# A nanobody against a MobA-like NTP transferase domain protein

The target is a MobA-like NTP transferase domain-containing protein from Methanothermobacter.

Target sequence: MGNMISAVVAAAGRGSRMMRDMAELGLEPVHKLLLPLNGVTVIEATVKAVLSAGVDECIVVTGHRAGEVEEALSGMDVRVVRNDPVDVPLSASLLRGVRAAGGDIILCAAGDQPAVSPATLRRIAEHADGSTVSILARGESGWLDNARGIGMPLAAGADLLRDYLPLGDGNINPLLWMMLEDGVRLYGVEASRPIELVNINHYSDYLRIRDHFLRTNADGN

Starting nanobody (VHH): EVQLVESGGGLVQPGGSLTLSCAASGFTSIPKFMAWYRQAPGKKRELVAGVFLSGEIFYMDSVKGRFTISRDNAKNSVYLQMNSLRAEDTAVYYCAARGRVSSRRFKTYWGQGTLVTVSS

Structure prediction before any mutation:
Amino acid sequence: MGNMISAVVAAAGRGSRMMRDMAELGLEPVHKLLLPLNGVTVIEATVKAVLSAGVDECIVVTGHRAGEVEEALSGMDVRVVRNDPVDVPLSASLLRGVRAAGGDIILCAAGDQPAVSPATLRRIAEHADGSTVSILARGESGWLDNARGIGMPLAAGADLLRDYLPLGDGNINPLLWMMLEDGVRLYGVEASRPIELVNINHYSDYLRIRDHFLRTNADGN
Amino acid sequence: EVQLVESGGGLVQPGGSLTLSCAASGFTSIPKFMAWYRQAPGKKRELVAGVFLSGEIFYMDSVKGRFTISRDNAKNSVYLQMNSLRAEDTAVYYCAARGRVSSRRFKTYWGQGTLVTVSS
């Protein structure tokens, strides 16, 4: 009996900071997940990396601009779950995906982190079990005694996530602290490249990621 | 039997202050996490502020600098000082405590809620 791994990709947010930045620059505002990255969208690049990590299924949770996000994912090997109501916190979006998932281990990823490599995602998933959360490290790596500054991507047992996600809100970091206090172990996987630590929230973040994709995809990453 | 009793809610004008109190009883050990959640009409319940026995404190972004959470472990009580209140803070506020009663497993227990209304 091997561990079945389900990925849950959070793609339900408003993207308001990006829209505001673009409007201020005189650009036609576009949802951050639909911005182009060398022939694909941000969300397509993220999901492609997740699928390449060797997960057994990939669930994408949509909400704001769900139709457009879902259209961008057309033809990809994903299952879409749409939030209803649309305006829910991140923890509720993740819980909806976890409840739809069949895997023993859930790999949770944000739709705006396209630079996290398949190899890094695979290592995150490999360190998770029913009592261990494996997470992209943002400081110390290895076994962690605190949850400072960490969030997604992460992997954990499906039952563990079902227990804790109902207690959360737009920030999952307090849930990681609760898990530590309750005796759950946290394992920090070191990023193989600093760009893996970048979320796309502002237009400047997007430009940095776009430039990375033009260089590294040409190099055959 | 765990009971969480909130008090201190009420009607207040914008810019005003309130202190919420919650007393927990029935735990066999000091709760590891005590917190305030809130739920506005038609919205989901959200974590406003929390304090861990280890000393770590969390605040949601919109209340940082305005709200202060504290706990009194001798009384198993948690407090929320709410200053500079805004209409958006209107909600039912729920006390939550995570701890043990008679099992090895931690559980989260909830109070019945206290209404805070911020209105001119």

Residues are numbered sequentially along each chain, without an antibody numbering scheme. All structures here are predicted, and every verdict on binding is computed from them rather than measured.

## The site

The target offers a mostly helical surface, where nonpolar L167, P174, W177 and M178 lie alongside acidic E181 and D182. The starting binder meets it with all three complementarity-determining loops (CDRs) and with framework residues Y37, K44 and L47. Each variant is built on the running best, initially the starting design, and compared with it.

## S54D

Binder S54, in CDR2, hydrogen-bonds to target E181 and is changed to aspartate. Predicted engagement of the target wanes sharply, and the serine stays. The variant has no reliably placed complex, plausibly because a carboxylate beside E181 brings repulsion where the hydroxyl offered a partner.

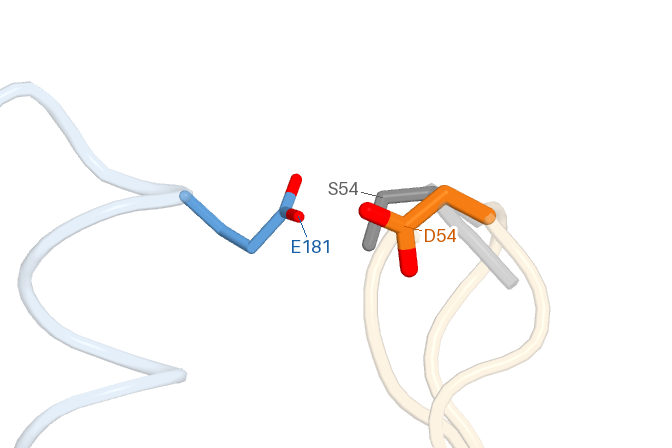
S54D beside target E181, with the old side chain in gray, the new one in orange and the target residue in blue. These views use one predicted model apiece and draw its polar contacts as dashes; a bond that most other predictions lack is treated as absent in the text.

## F106V

Valine replaces F106, a CDR3 residue resting against target D182. With F106V in place, the binder is predicted to outbind the running best, and the substitution is carried forward. V106 still touches D182, while binder R98 gains contact with target M178 and loses its hydrogen bond to target Y164. The smaller side chain may let CDR3 settle differently.

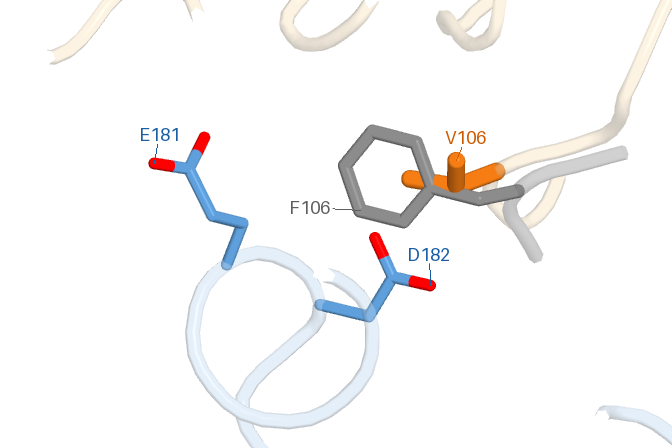
F106V with target E181 and D182.

## R98Y

In CDR3, R98 lies against target M178 and forms a salt bridge with target D182; here it becomes tyrosine. The variant is expected to bind far more weakly than the running best and is set aside. No dependable binding mode emerges. A neutral ring cannot reproduce the charge pairing, which likely helps anchor the loop.

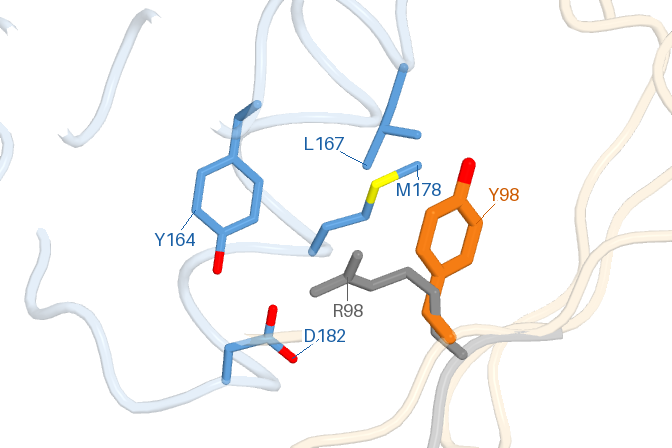
R98Y, overlaid on the earlier design's pose, with target Y164, L167, M178 and D182.

## L53R

Arginine replaces L53, a CDR2 residue without a persistent target contact. In the prediction, L53R leaves the binder holding the target less tightly, so it is dropped. The arginine finds no lasting partner either, and the contacts do not explain the loss.

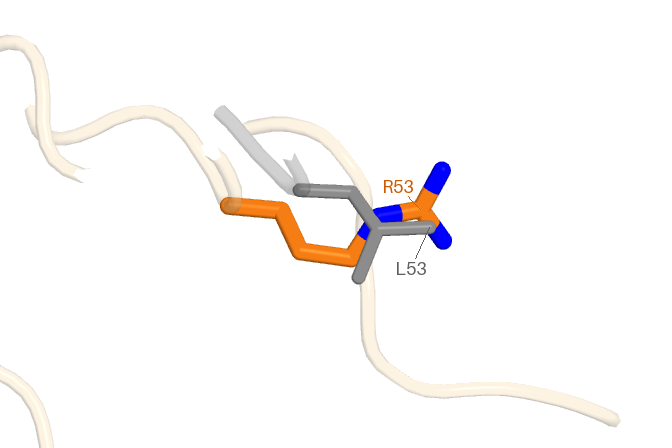
L53R in the binder, with no target residue near enough to draw.

## F52G

The ring of F52, in CDR2, covers target W177, M178 and E181, and glycine removes it entirely. Modelled engagement persists essentially unchanged, and the running best keeps F52. G52 only grazes E181, but backbone hydrogen bonds appear from binder F33 and L53 to E181, and from binder L47 to target D169. These may offset the lost packing.

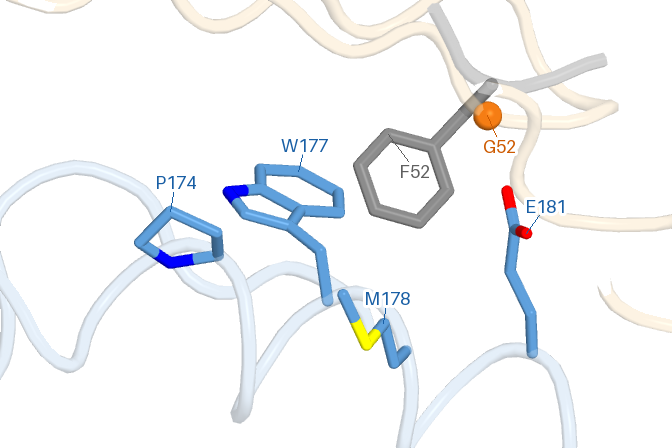
F52G with target P174, W177, M178 and E181.

## F33I

F33, the CDR1 residue against target M178, becomes isoleucine. With F33I in place, the binder is predicted to fall far short of the running best, and F33 stays. The variant cannot be placed on the target with confidence. Methionine packs well against aromatic faces, which a shorter, branched side chain probably cannot mimic.

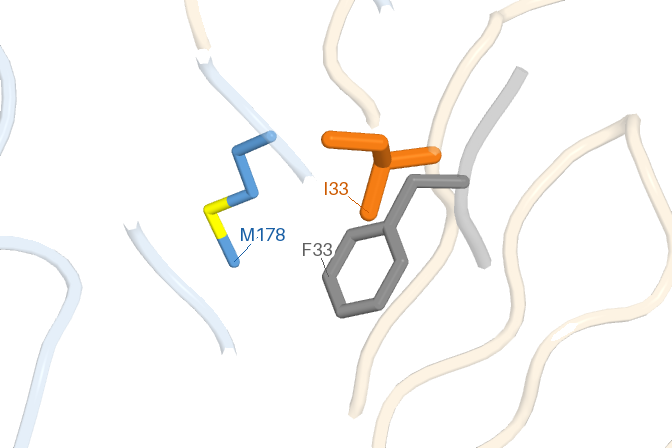
F33I beside target M178.

## F52I

Isoleucine takes the place of binder F52, which spans target W177, M178 and E181. This variant is expected to bind more weakly than the running best and is not kept. I52 reaches W177 and E181 but loses M178. Binder R98 also leaves M178 for target Y164, binder F58 trades target N171 for W177, and binder L47 loses target P174. Isoleucine may sacrifice the ring's reach while remaining too bulky to allow the backbone bonds seen with glycine.

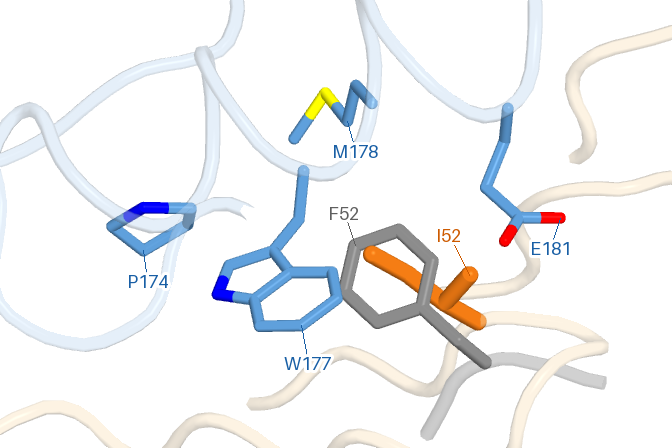
F52I with target P174, W177, M178 and E181.

## V106Y

Binder V106, which touches target D182, becomes tyrosine. V106Y leaves the modelled binder gripping less tightly, so valine remains. Tyrosine also touches D182, so the contacts alone do not separate them. Since both phenylalanine and tyrosine trail valine, the position seems to prefer a compact side chain.

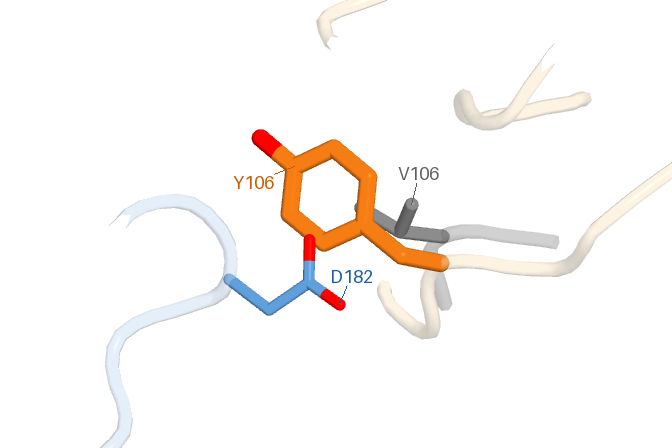
V106Y beside target D182.

## L53G

Glycine replaces binder L53, which has no regular partner on the target. Predicted engagement intensifies, and the variant becomes the running best. Binder G53 and S54 both gain backbone hydrogen bonds to target E181. Glycine probably lets CDR2 turn its backbone toward the carboxylate in a way that leucine and arginine hinder.

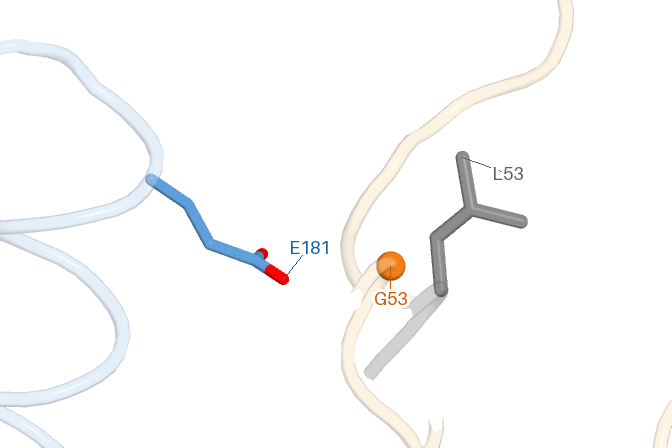
L53G beside target E181.

## R98S

Binder R98, which contacts target M178 and pairs with target D182, is shortened to serine. With R98S in place, the binder is computed to underperform the running best by a wide margin, and arginine is retained. The bound arrangement becomes uncertain. That a small polar residue fails as tyrosine does suggests a need for arginine's charge and reach.

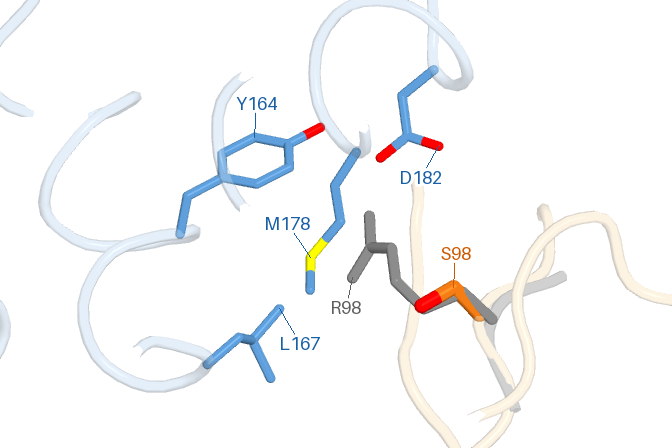
R98S, overlaid on the earlier design's pose, with target Y164, L167, M178 and D182.

## F33W

Binder F33, lying against target M178, is enlarged to tryptophan. The variant is expected to show much weaker binding than the running best and is discarded. W33 still meets M178, but binder F52 loses a contact with target P174, while binder R98 regains its hydrogen bond to target Y164. The larger ring may nudge its neighbours out of place; together with F33I, this suggests a close fit around phenylalanine.

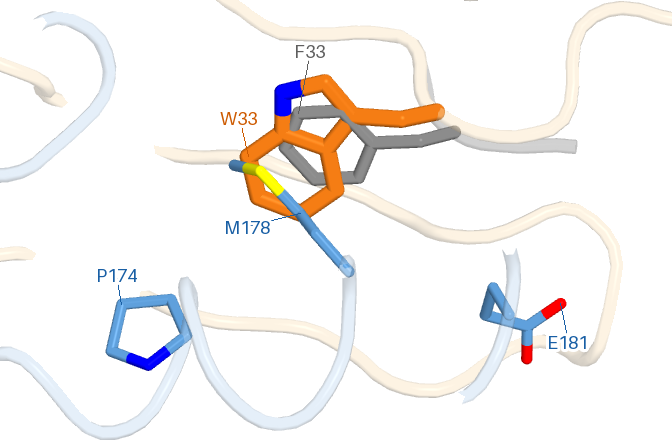
F33W with target P174, M178 and E181.

## F58Y

F58, in CDR2, rests on target N171 and P174, and tyrosine adds a hydroxyl to its ring. F58Y is predicted to tighten binding and joins the running best. Y58 preserves both contacts and adds a hydrogen bond to target D169, the likely source of the gain.

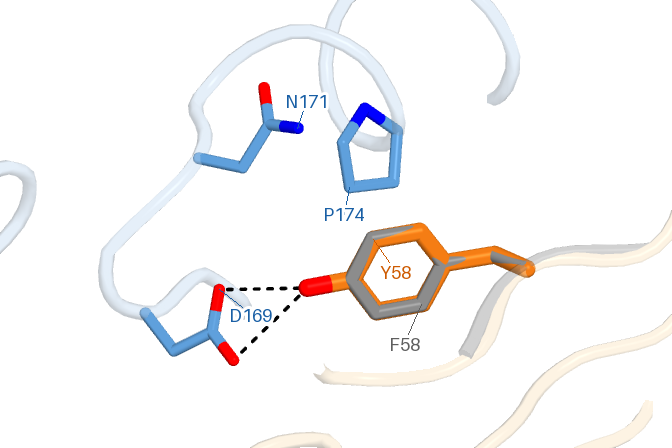
F58Y with target D169, N171 and P174.

## K107Y

Tyrosine replaces K107, a CDR3 residue with no sustained target contact. Computed engagement stays about level, and the substitution is not adopted. Y107 likewise finds no steady partner. Binder K32 gains a hydrogen bond to the backbone of target E181, without evident benefit.

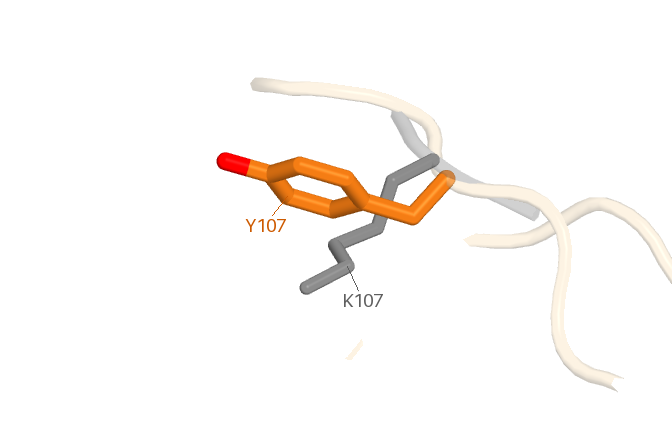
K107Y in the binder, with no target residue near enough to draw.

## Y58L

Binder Y58, which hydrogen-bonds to target D169 and touches target N171 and P174, becomes leucine. With Y58L in place, the binder is predicted to lag far behind the running best, so tyrosine stays. No trustworthy complex results. Leucine lacks both hydroxyl and ring, and since phenylalanine supports a defined interface, the ring is probably the greater loss.

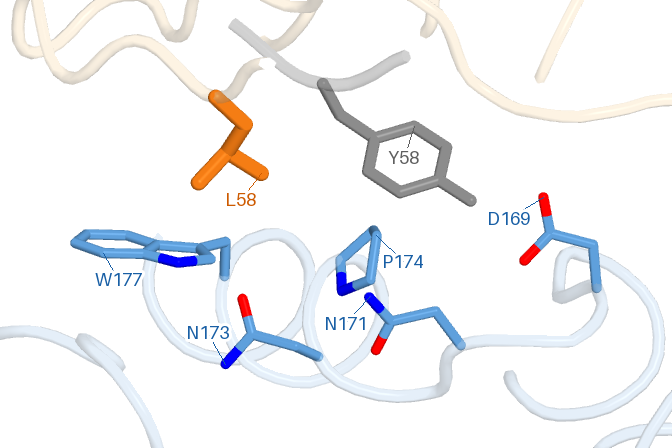
Y58L with target D169, N171, N173, P174 and W177.

## G99A

G99, in CDR3, makes no consistent target contact and is changed to alanine. The variant is expected to bind more strongly than the running best and takes its place. A99 has no steady contact of its own, but binder R98 now reaches target L167, and binder R100 hydrogen-bonds to the backbone of target D182. Alanine may restrict the loop to a shape that presents these neighbours well.

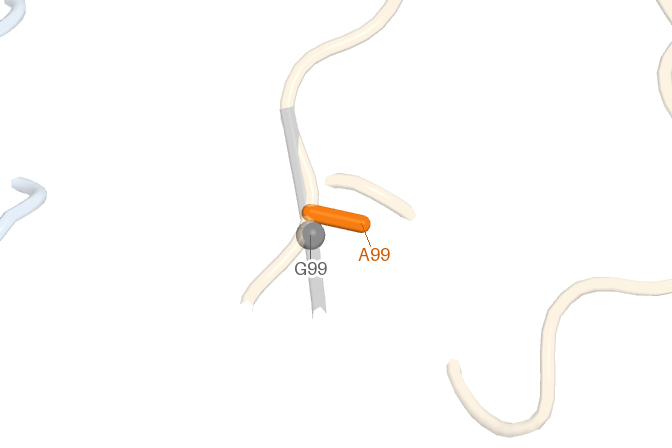
G99A in the binder, with no target residue near enough to draw.

## T108V

T108, a CDR3 residue against target L167, becomes valine, exchanging a hydroxyl for a methyl group. In the prediction, T108V leaves the binder far less tightly bound, and threonine is kept. V108 still touches L167, binder E56 gains a salt bridge with target R148, and binder K44 loses contact with target A92. These shifts do not readily explain so large a loss, though the hydroxyl may help shape the loop.

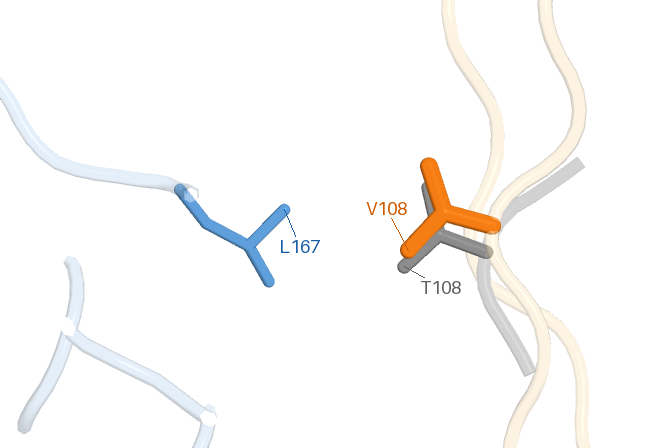
T108V beside target L167.

## The resulting design

The best design overall is L53G/F58Y/G99A/F106V. It is predicted to bind far better than the starting nanobody, with a confidently modelled interface.

Final sequence: EVQLVESGGGLVQPGGSLTLSCAASGFTSIPKFMAWYRQAPGKKRELVAGVFGSGEIYYMDSVKGRFTISRDNAKNSVYLQMNSLRAEDTAVYYCAARARVSSRRVKTYWGQGTLVTVSS

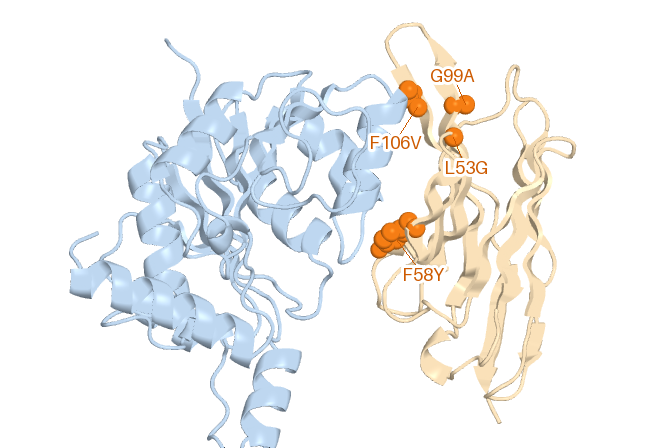
The whole final complex, with the target in pale blue, the binder in pale orange and the side chains that differ from the start as orange spheres.

## What this target wants from a binder

The predictions favor aromatic rings over the target's nonpolar patch: binder F33 on target M178, F52 across P174, W177 and M178, and Y58 on P174 with its hydroxyl reaching D169. At the target's acidic edge, they favor binder R98 paired with D182, and G53 and S54 offering backbone hydrogen bonds to E181. In CDR3 they prefer alanine at 99, compact valine at 106 and threonine at 108, which joins binder Y37 against target L167.

They disfavor aspartate at binder position 54, arginine at 53, tyrosine or serine at 98, aromatic bulk at 106 and valine at 108. Branched aliphatic residues are poor modelled substitutes for the rings at 33, 52 and 58, as is tryptophan at 33, although glycine at 52 is tolerated, apparently because backbone hydrogen bonds compensate.